A nanobody against an archaeal arginase family protein, mutation by mutation

Target, an arginase family protein from Archaea (possibly one domain of a longer chain): MQIIRVRLVSSEETKGCEKAPVEIIRKLKSIEGNEKRKLLEFGRMNLEEIHVDLKKKEEANYLVFKNSQEIFEKNFKSFFIGGDHSISYSILKAFNKVEKVPLLVIFDAHVDCISCDKLEERGWLRKLVEEGFSEKRVILISSRNFIEEEISFLKKLGIRVFGPDVLQEDLEGVCDLVMERARLSTGFYISIDIDCVDPAHAPGSVYLEPGGLSSRDLIYLIKRLSLLENFRGADIVNINPDKDVNEMTVKLGAKLLSEML
Binder, the starting nanobody: QVQLQESGGGLVQAGGSLRLSCAASGSSYTPHAMGWYRQAPGKQREFVAISVRTVIDYAGSVKGRFTISRDNAKNTVYLQMNSLEPEDTAVYYCNVDVQGRLYWGQGTQVTVSA

Modelled complex:
């Protein structure tokens, strides 16, 4: 079981997110057991960091890619703590090289499909797909804020989005459907942008998009998905401790991680 | 214990229609999920359609042309395939989830001629 800190941010909007890995690990140390009544035994967890220089972002992204490839080759389950969502580009590029039939499940208030010249946290998914990650192997959950460019891209490619309406109508049914799709991959990965949760439950999010998941609903979804035998790992991104209230969002990040371990 | 019996495959001209069915027997439990997958020669098996609880989903390539439906009294899933194209040529597999166990049918050949 590998837990990897990736202290990388790609934009001014996400400045501060590089502080989240340390704060989340500190809260994780105080969690003795999860909802499955499993003792976490923090002292037995393998903690690592991909060391990057924020002044050299192209080199930093290459290091995230190369180290993630080695991590996926050596470990069946790996958990990454960001940073902003740009880290997922390099991680998932590595995952795509290692996994024969991957599935990517993304929890995000956005879809991160803005066209960008350089890798940025709002364009990482588009860049990944354009470079060869199959759009048929991407599922977005809780996405509720789009621009025209992104709507056009999603429609052109047919990328599956489970938005707020269907999640409200039948949360368990959506979870079951995603689990059935995931069971038929050789391995799947969960990318969690904390802004998929409503700002009332996650005030330390970079973007405060109303009408998100409750913390209870997100915990339900990731707990069930993480029970599948072919679950290869997850990341948690876009937690900004500088914007948090009473450590509520940092605590939620640690809680989510504890329920997937 | 669960047995799947598929039917309805065959040869059809482009623009035509076929209806596949798959009956699940050997269990008193209604399947939790029922779906269809397909595999063309030399390609990986791909998702076509699934029905789980109140949620139905389709692959983008078949949305609007194919319709999945279920008869829970008969534990049977159907795939109505309209406006068939040569690219739809594949072996079609039924898949069901009964009490957390996945079962697959033997597959039925669908061939769409130009």
């Amino acid at each position: 079981m590998q837990i990897i800190r990736v202290r990388l941010v790609s934009s001014e909007e996400t400045k501060g997110c590089e502080k989240a890995p340390v704060e989340i690990i500190r809260k994780l140390k105080s969690i003795e057991g999860n909802e499955k009544r499993k003792l976490l035994e923090f002292g037995r967890m393998n903690l690592e960091e991909i060391h990057v220089d924020l002044k050299k972002k192209e080199e930093a992204n290459y290091l995230v890619f190369k180290n993630s490839q080695e991590i996926f080759e050596k470990n069946f389950k790996s958990f990454f703590i960001g940073g902003d969502h740009s880290i997922s580009y390099s991680i998932l590029k590595a995952f795509n090289k290692v996994e024969k039939v991957p599935l990517l499940v993304i929890f995000d208030a956005h879809v991160d499909c803005i066209s960008c010249d350089k890798l940025e946290e709002r364009g990482w998914l588009r860049k990944l797909v354009e470079e060869g990650f199959s759009e048929k192997r991407v599922i977005l959950i809780s996405s509720r804020n789009f621009i025209e460019e992104e709507i056009s891209f999603l429609k052109k490619l047919g990328i599956r989005v489970f938005g707020p309406d269907v999640l409200q109508e039948d949360l368990e049914g959506v979870c079951d459907l995603v689990m059935e799709r995931a069971r038929l991959s050789t391995g799947f990965y969960i990318s969690i942008d904390i802004d998929c949760v409503d700002p009332a439950h996650a005030p330390g999010s970079v973007y405060l998009e109303p009408g998100g998941l409750s913390s209870r609903d997100l915990i339900y979804l990731i707990k069930r998905l993480s029970l599948l035998e072919n679950f290869r790992g997850a990341d948690i991104v876009n937690i900004n401790p500088d914007k948090d209230v009473n450590e509520m969002t940092v605590k939620l990040g640690a809680k989510l991680l504890s329920e997937m371990l | 214990q669960v047995q799947l019996q598929e039917s309805g495959g065959g040869l059809v001209q482009a623009g035509g229609s076929l209806r596949l069915s798959c009956a699940a027997s050997g269990s008193s439990y209604t399947p939790h999920a029922m779906g269809w997958y397909r595999q063309a020669p030399g390609k990986q098996r791909e998702f076509v359609a699934i029905s789980v609880r109140t949620v139905i989903d389709y692959a983008g390539s078949v949305k609007g042309r194919f319709t999945i439906s279920r008869d829970n009294a008969k534990n049977t899933v159907y795939l109505q395939m309209n406006s068939l194209e040569p690219e739809d040529t594949a072996v079609y597999y039924c898949n069901v989830d009964v009490q957390g166990r996945l079962y697959w049918g033997q597959g039925t050949q669908v061939t769409v001629s130009a």

Residues in both chains are numbered sequentially as shown, so the nanobody positions do not follow a standard antibody scheme. Arginase family enzymes typically act on guanidino groups or related chemistry, using metal ions.

The site on the target combines helical residues, among them Val166, Glu172, Gly173, Val174, Asp176, Leu177, Glu180, Arg181, Arg183 and Leu184, with loop residues such as Arg160, Phe162 and Asp170. It is a mixed surface: a nonpolar strip around Leu177, with acidic and basic side chains close by.

The starting nanobody meets it mainly through CDR2. Its Ile50, Val52 and Val55 lie against Leu177, Arg53 forms a salt bridge with Glu172, and Asp57 forms salt bridges with Arg160 and Arg181. From CDR1, His32 hydrogen-bonds to Asp176 and Ala33 sits against Glu180. From CDR3, Asp97 forms a salt bridge with Arg183 but also lies near the like-charged Glu180, while Leu102 rests on Arg183. Framework residues Tyr37 and Trp104 touch Leu184.

Every structure here is modelled, and every verdict on binding comes from calculation, not from an experiment.

1. The first variant is V52A, in CDR2. It is predicted to weaken binding, so the starting design remains the running best. Val52 touches the target's Asp176 and Leu177. Alanine is also nonpolar but smaller, with less surface to offer Leu177. The model finds no dependable placement for the variant, so its contacts cannot show why it loses ground.

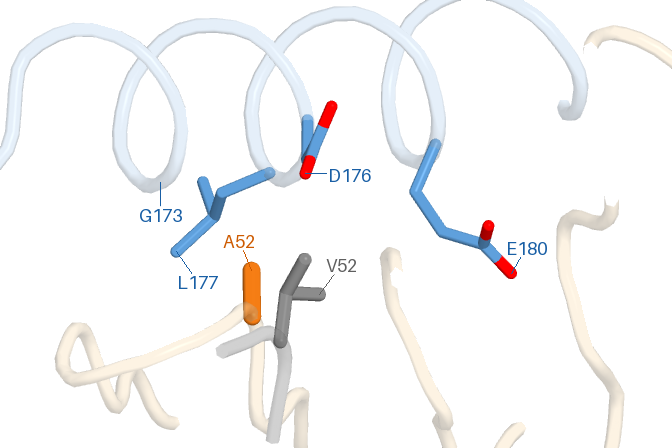
V52A close-up with the old side chain in gray, the new one in orange and target residues, including Asp176 and Leu177, in blue. Only one of the repeated predictions is pictured each time, with dashes for its possible hydrogen bonds; the text counts only contacts that most of the models share.

2. The next variant, D57S, changes the far end of CDR2. The mutation is expected to hurt, and the starting design stays in place. Asp57 forms salt bridges with the target's Arg160 and Arg181 and also touches Leu177. Serine is polar but uncharged, so it cannot replace those salt bridges, which probably accounts for much of the loss. The variant's own pose is not reliable.

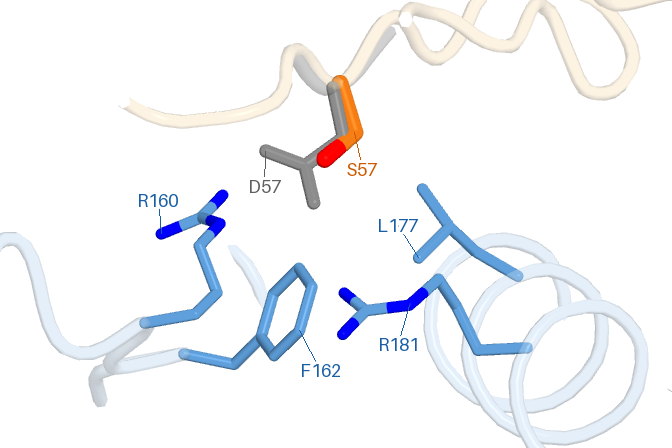
D57S laid onto the earlier design's pose, with target residues Arg160, Phe162, Leu177 and Arg181.

3. Four mutations come together here: I50L + I56T in CDR2 and D97H + L102S in CDR3. The combination is favored by the calculation and becomes the running best. Leu50 keeps Ile50's contacts with Leu177 and Glu180. Residue 56, which only grazed Leu177 as isoleucine, now hydrogen-bonds to Arg160 through its backbone. His97 gives up the salt bridge with Arg183 but hydrogen-bonds to Glu180, while Ser102 loses Leu102's contact with Arg183. Nearby, the unchanged Val55 gains Val166 and Val174. Removing a negative charge from beside Glu180 may contribute, but no single mutation can be given the credit.

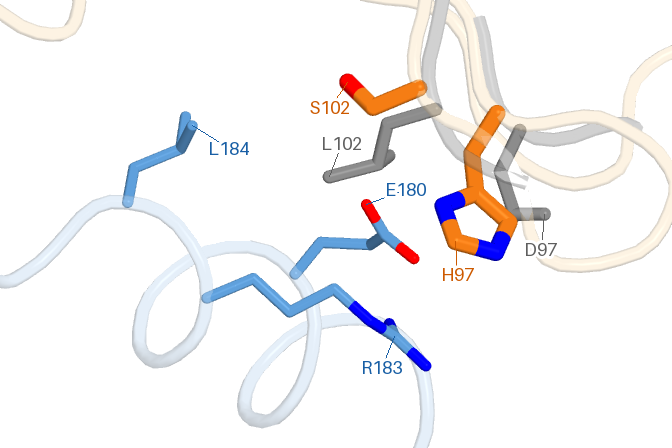
D97H and L102S beside target residues Glu180, Arg183 and Leu184.

4. Position 52 changes again, now as V52R. The calculation disfavors it strongly, and the four-mutation design is kept. Val52 still touches Asp176 and Leu177 in that design. Arginine might seem suited to the acidic Asp176, but it is much larger than valine and carries a charge into a spot beside Leu177. That poor match in size and polarity is a plausible reason for the loss, though the variant has no trustworthy pose to confirm it.

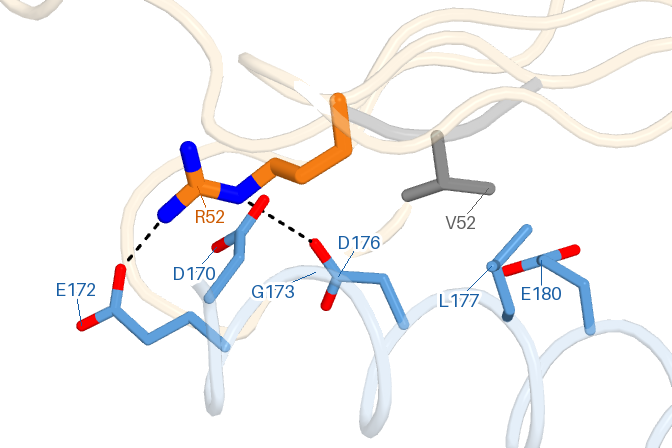
V52R close-up, with target residues including Glu172, Asp176, Leu177 and Glu180.

5. L50K replaces a nonpolar CDR2 side chain with a positively charged one. Binding is predicted to weaken greatly, so the running best does not change. Leu50 lies against the target's Leu177 and Glu180. Lysine could in principle pair with Glu180, yet the prediction is poor and the modelled pose uncertain. The likely inference is that nonpolar contact with Leu177 matters more here than an added charge.

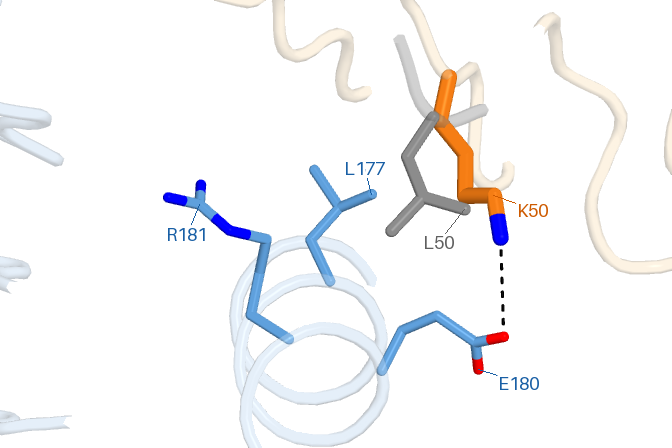
L50K close-up, with target residues Leu177, Glu180 and Arg181.

6. L50A + V55K alters two nonpolar CDR2 residues at once. The pair is expected to hurt badly, and the running best again stands. Leu50 contacts Leu177 and Glu180; Val55 reaches Val166, Asp170, Gly173, Val174 and Leu177. Alanine offers less nonpolar surface, while lysine brings a charge into a largely nonpolar patch. Either change could plausibly do harm, but the variant does not separate them, and neither new residue is placed with confidence.

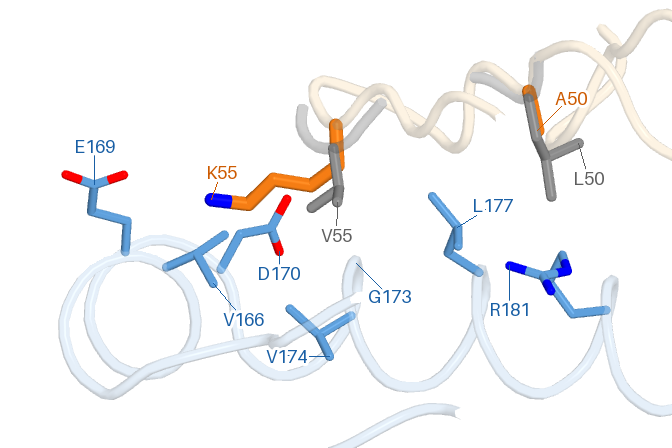
V55K and L50A laid onto the earlier design's pose, with target residues including Val166, Asp170, Val174 and Leu177.

7. In R53N, a long, positively charged CDR2 side chain becomes a short, neutral one. The mutation is strongly disfavored by the calculation and is not carried forward. In the running best, Arg53 forms salt bridges with the target's Asp170 and Glu172 and also touches Gly173. Asparagine is polar but has no charge with which to replace those salt bridges, a likely reason for the large loss. The model gives no firm position for Asn53.

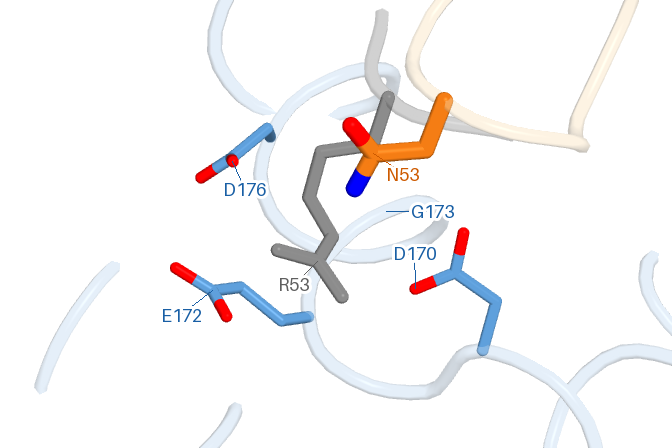
R53N close-up, with target residues Asp170, Glu172, Gly173 and Asp176.

8. A33Y puts a large aromatic side chain at a CDR1 position held by a small one. A large weakening of binding is predicted, leaving the running best as it was. Ala33 sits against the target's Glu180. Tyrosine needs far more room, so crowding is a reasonable inference, but the uncertain pose does not show where the ring would go.

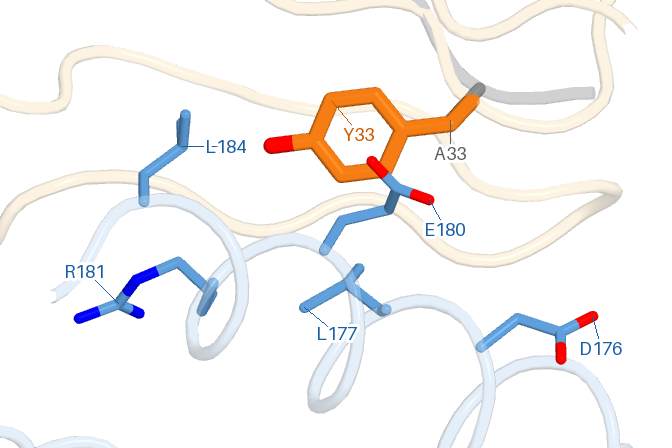
A33Y laid onto the earlier design's pose, with target residues including Asp176, Leu177, Glu180 and Leu184.

9. V52I is a gentler change at position 52, adding a little nonpolar bulk. Even so, it is expected to hurt a great deal, and Val52 is retained. Valine touches Asp176 and Leu177, and isoleucine shares its nonpolar character. Limited room for a larger side chain is one possible explanation, but without a confident pose it remains tentative.

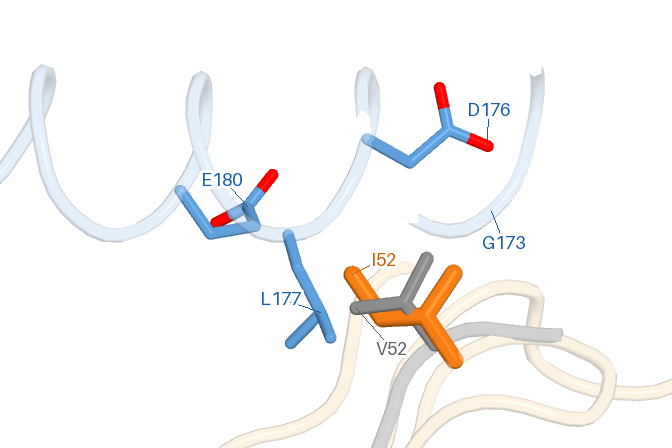
V52I close-up, with target residues Gly173, Asp176, Leu177 and Glu180.

10. Y58T exchanges an aromatic residue near the end of CDR2 for a small polar one. The calculation favors it, and the variant becomes the running best. Tyr58 has no steady contact with the target, and Thr58 comes only marginally close to Arg160. So slight a change does not explain the predicted gain.

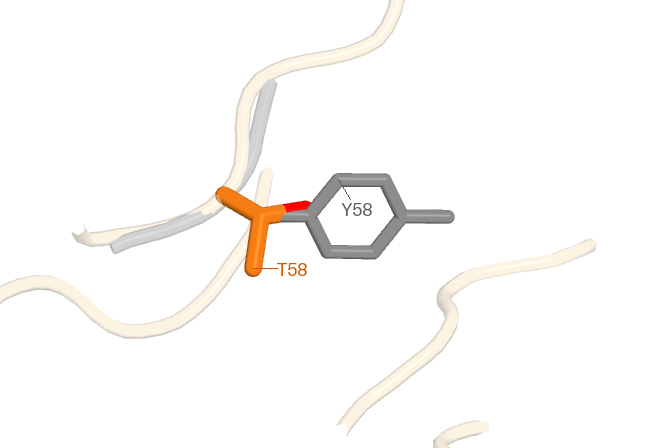
Y58T close-up, with no target residue close enough to be drawn.

11. V52A returns, this time in the improved background. It is again predicted to weaken binding, now by a large margin, so Val52 stays. Valine contacts Asp176 and Leu177; the modelled alanine keeps Leu177, loses Asp176 and picks up Gly173. This modest exchange does not account for the size of the penalty.

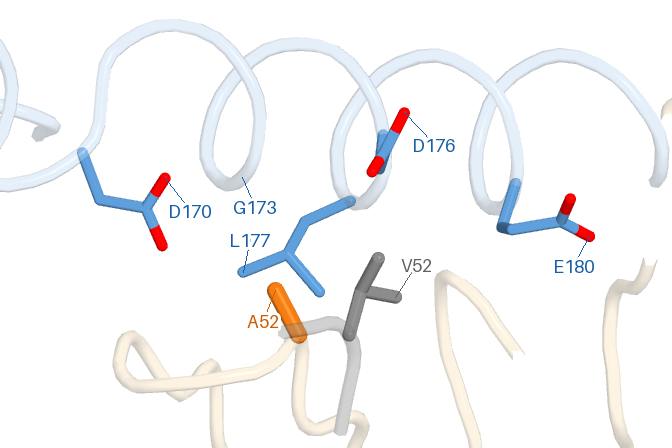
V52A in the newer background, with target residues including Asp170, Gly173, Asp176 and Leu177.

12. R53Q + T56A joins two CDR2 mutations. Together they are strongly disfavored, and the running best is unchanged. Arg53 has its salt bridges with Asp170 and Glu172, while Thr56 hydrogen-bonds to Arg160 through its backbone. Glutamine is longer than asparagine but equally uncharged, so loss of the salt bridges is again a likely contributor. The part played by T56A cannot be isolated, and neither replacement is confidently placed.

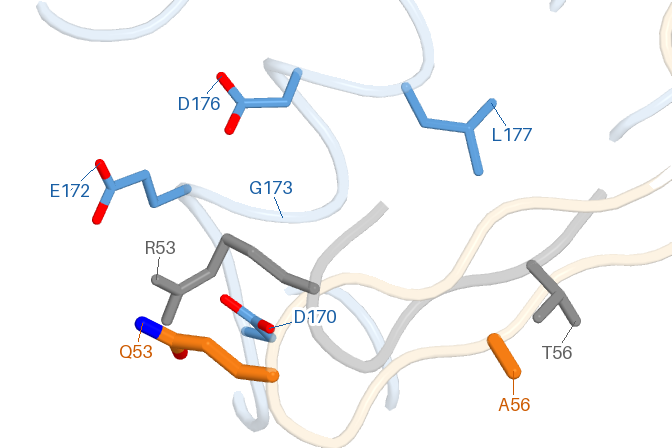
R53Q and T56A close-up, with target residues including Asp170, Glu172, Gly173 and Leu177.

13. R101K swaps one positively charged CDR3 residue for another. The calculation rates the two about equally, and the running best keeps Arg101. Neither side chain makes a steady contact with the target. With the charge preserved and no contact at stake, a neutral result is unsurprising.

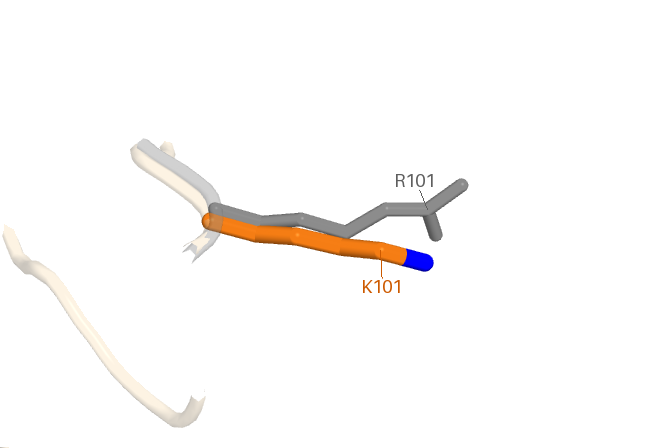
R101K close-up, with no target residue close enough to be drawn.

14. H32Q + V52A pairs a CDR1 mutation with the alanine already tried at position 52. The combination is predicted to strengthen binding and becomes the running best. His32 had a hydrogen bond to Asp176, whereas Gln32 merely brushes that residue; Ala52 retains contact with Asp176 and Leu177. Elsewhere, His97 loses its hydrogen bond to Glu180. The listed contacts therefore do not explain the gain. Since V52A alone fared much worse in the same background, the benefit depends on having Gln32 beside it.

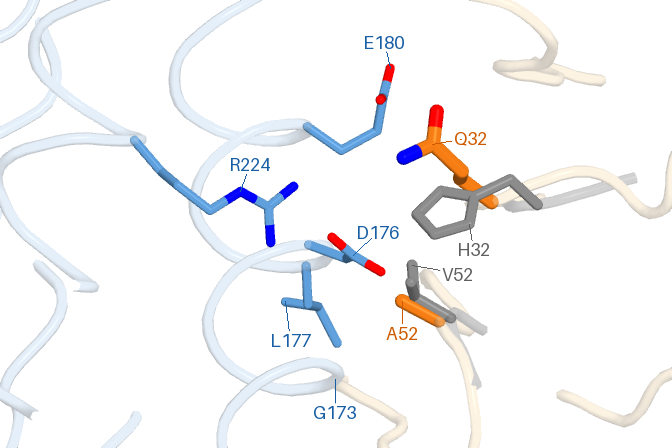
V52A and H32Q close-up, with target residues including Gly173, Asp176, Leu177 and Arg224.

15. N95G removes a polar side chain at the start of CDR3. The mutation is expected to help, and the resulting design replaces the running best. Asn95 sat only at the margin of Glu180 and Leu184, and glycine makes no steady contact. Around it, framework Arg45 gains contact with Leu184 as Trp104 loses it. Glycine's small size may permit that rearrangement, but the exchange does not clearly explain the gain.

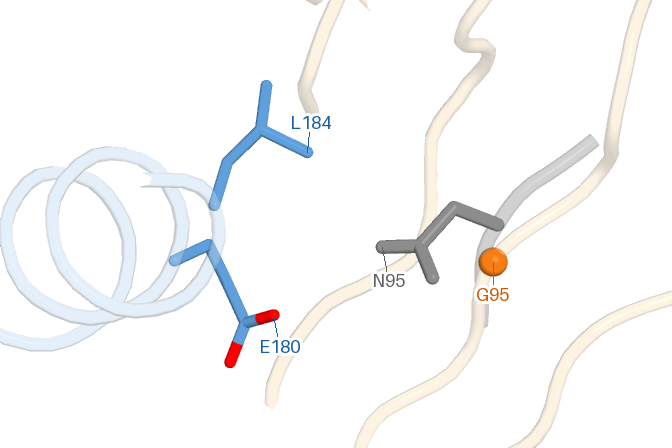
N95G close-up, with target residues Glu180 and Leu184.

16. A52V restores valine while leaving Gln32 and Gly95 in place. Binding is predicted to weaken greatly, so Ala52 is kept. Ala52 touches Gly173, Asp176 and Leu177; valine loses Gly173. Yet Gln32 gains a hydrogen bond to Asp176, and Trp104 regains Leu184 while Arg45 leaves it. These mixed changes do not explain so large a loss, though valine's extra bulk may fit poorly in this background.

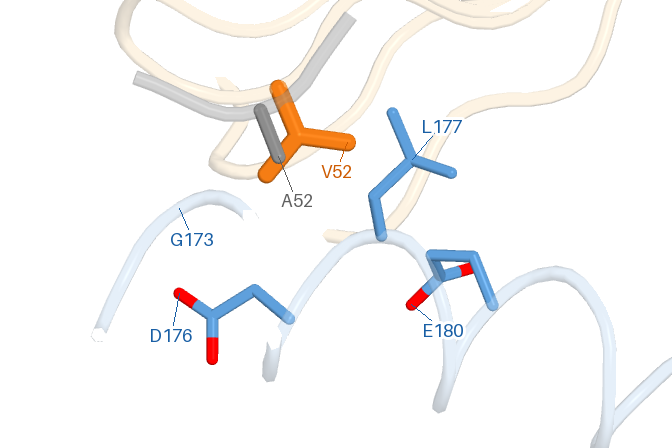
A52V close-up, with target residues Gly173, Asp176, Leu177 and Glu180.

17. Q32N + L50I + A52V + H97Q changes all three CDRs. The set is strongly disfavored by the calculation, and the running best survives. Gln32 lies at the edge of Asp176 and Arg224, Leu50 touches Leu177, Glu180 and Arg181, Ala52 touches Gly173, Asp176 and Leu177, and His97 contacts Glu180 and hydrogen-bonds to Arg183. None of the replacements has a dependable pose. A52V alone was already costly in this background and could account for much of the loss; the other three cannot be judged separately.

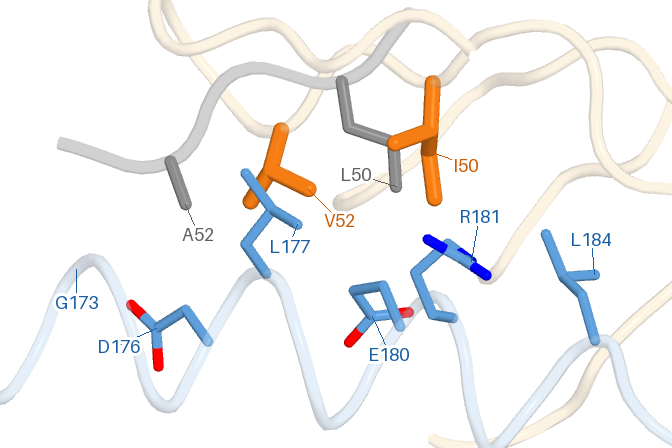
L50I and A52V close-up, with target residues including Gly173, Leu177, Glu180 and Arg181.

The overall best is the variant from paragraph 15. It carries H32Q, I50L, V52A, I56T, Y58T, N95G, D97H and L102S, and is predicted to bind far better than the starting nanobody.

Final nanobody: QVQLQESGGGLVQAGGSLRLSCAASGSSYTPQAMGWYRQAPGKQREFVALSARTVTDTAGSVKGRFTISRDNAKNTVYLQMNSLEPEDTAVYYCGVHVQGRSYWGQGTQVTVSA

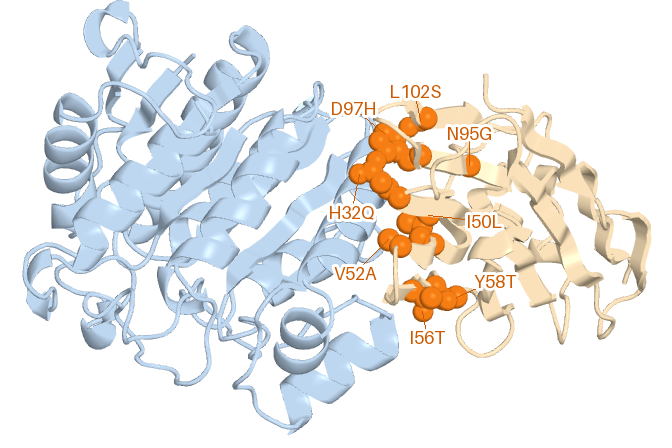
The whole final complex, with the target in pale blue, the binder in pale orange and the side chains that differ from the start as orange spheres.

What this target wants from a binder, as far as the predictions go, is a CDR2 that combines nonpolar contact with well-placed charge. At position 53 they favor arginine, facing the target's Asp170 and Glu172; asparagine fails alone, and glutamine fails alongside T56A. At position 57 they favor aspartate, facing Arg160 and Arg181, over serine.

Between those charges, the Leu177 strip favors nonpolar side chains. Leucine serves well at position 50, where lysine is costly, and valine at 55 reaches Phe162, Val166, Val174 and Leu177. The evidence against lysine at 55 is less certain because it was tested only with L50A. At position 33, small alanine is favored over tyrosine.

Position 52 depends on its surroundings. Valine is preferred with His32, alanine with Gln32, and arginine and isoleucine are both disfavored in the His32 background. Positions 32 and 52 are therefore best changed together.

Other lessons are softer. His97 contacts Glu180 and Arg183 in the final model, but its value was never isolated. Threonine at 58 and glycine at 95 are favored for reasons the contacts leave unclear, while arginine and lysine at 101 are interchangeable. The predictions advise against giving up the salt bridges of CDR2, placing charge against Leu177, or adding bulk at positions 33 and 52.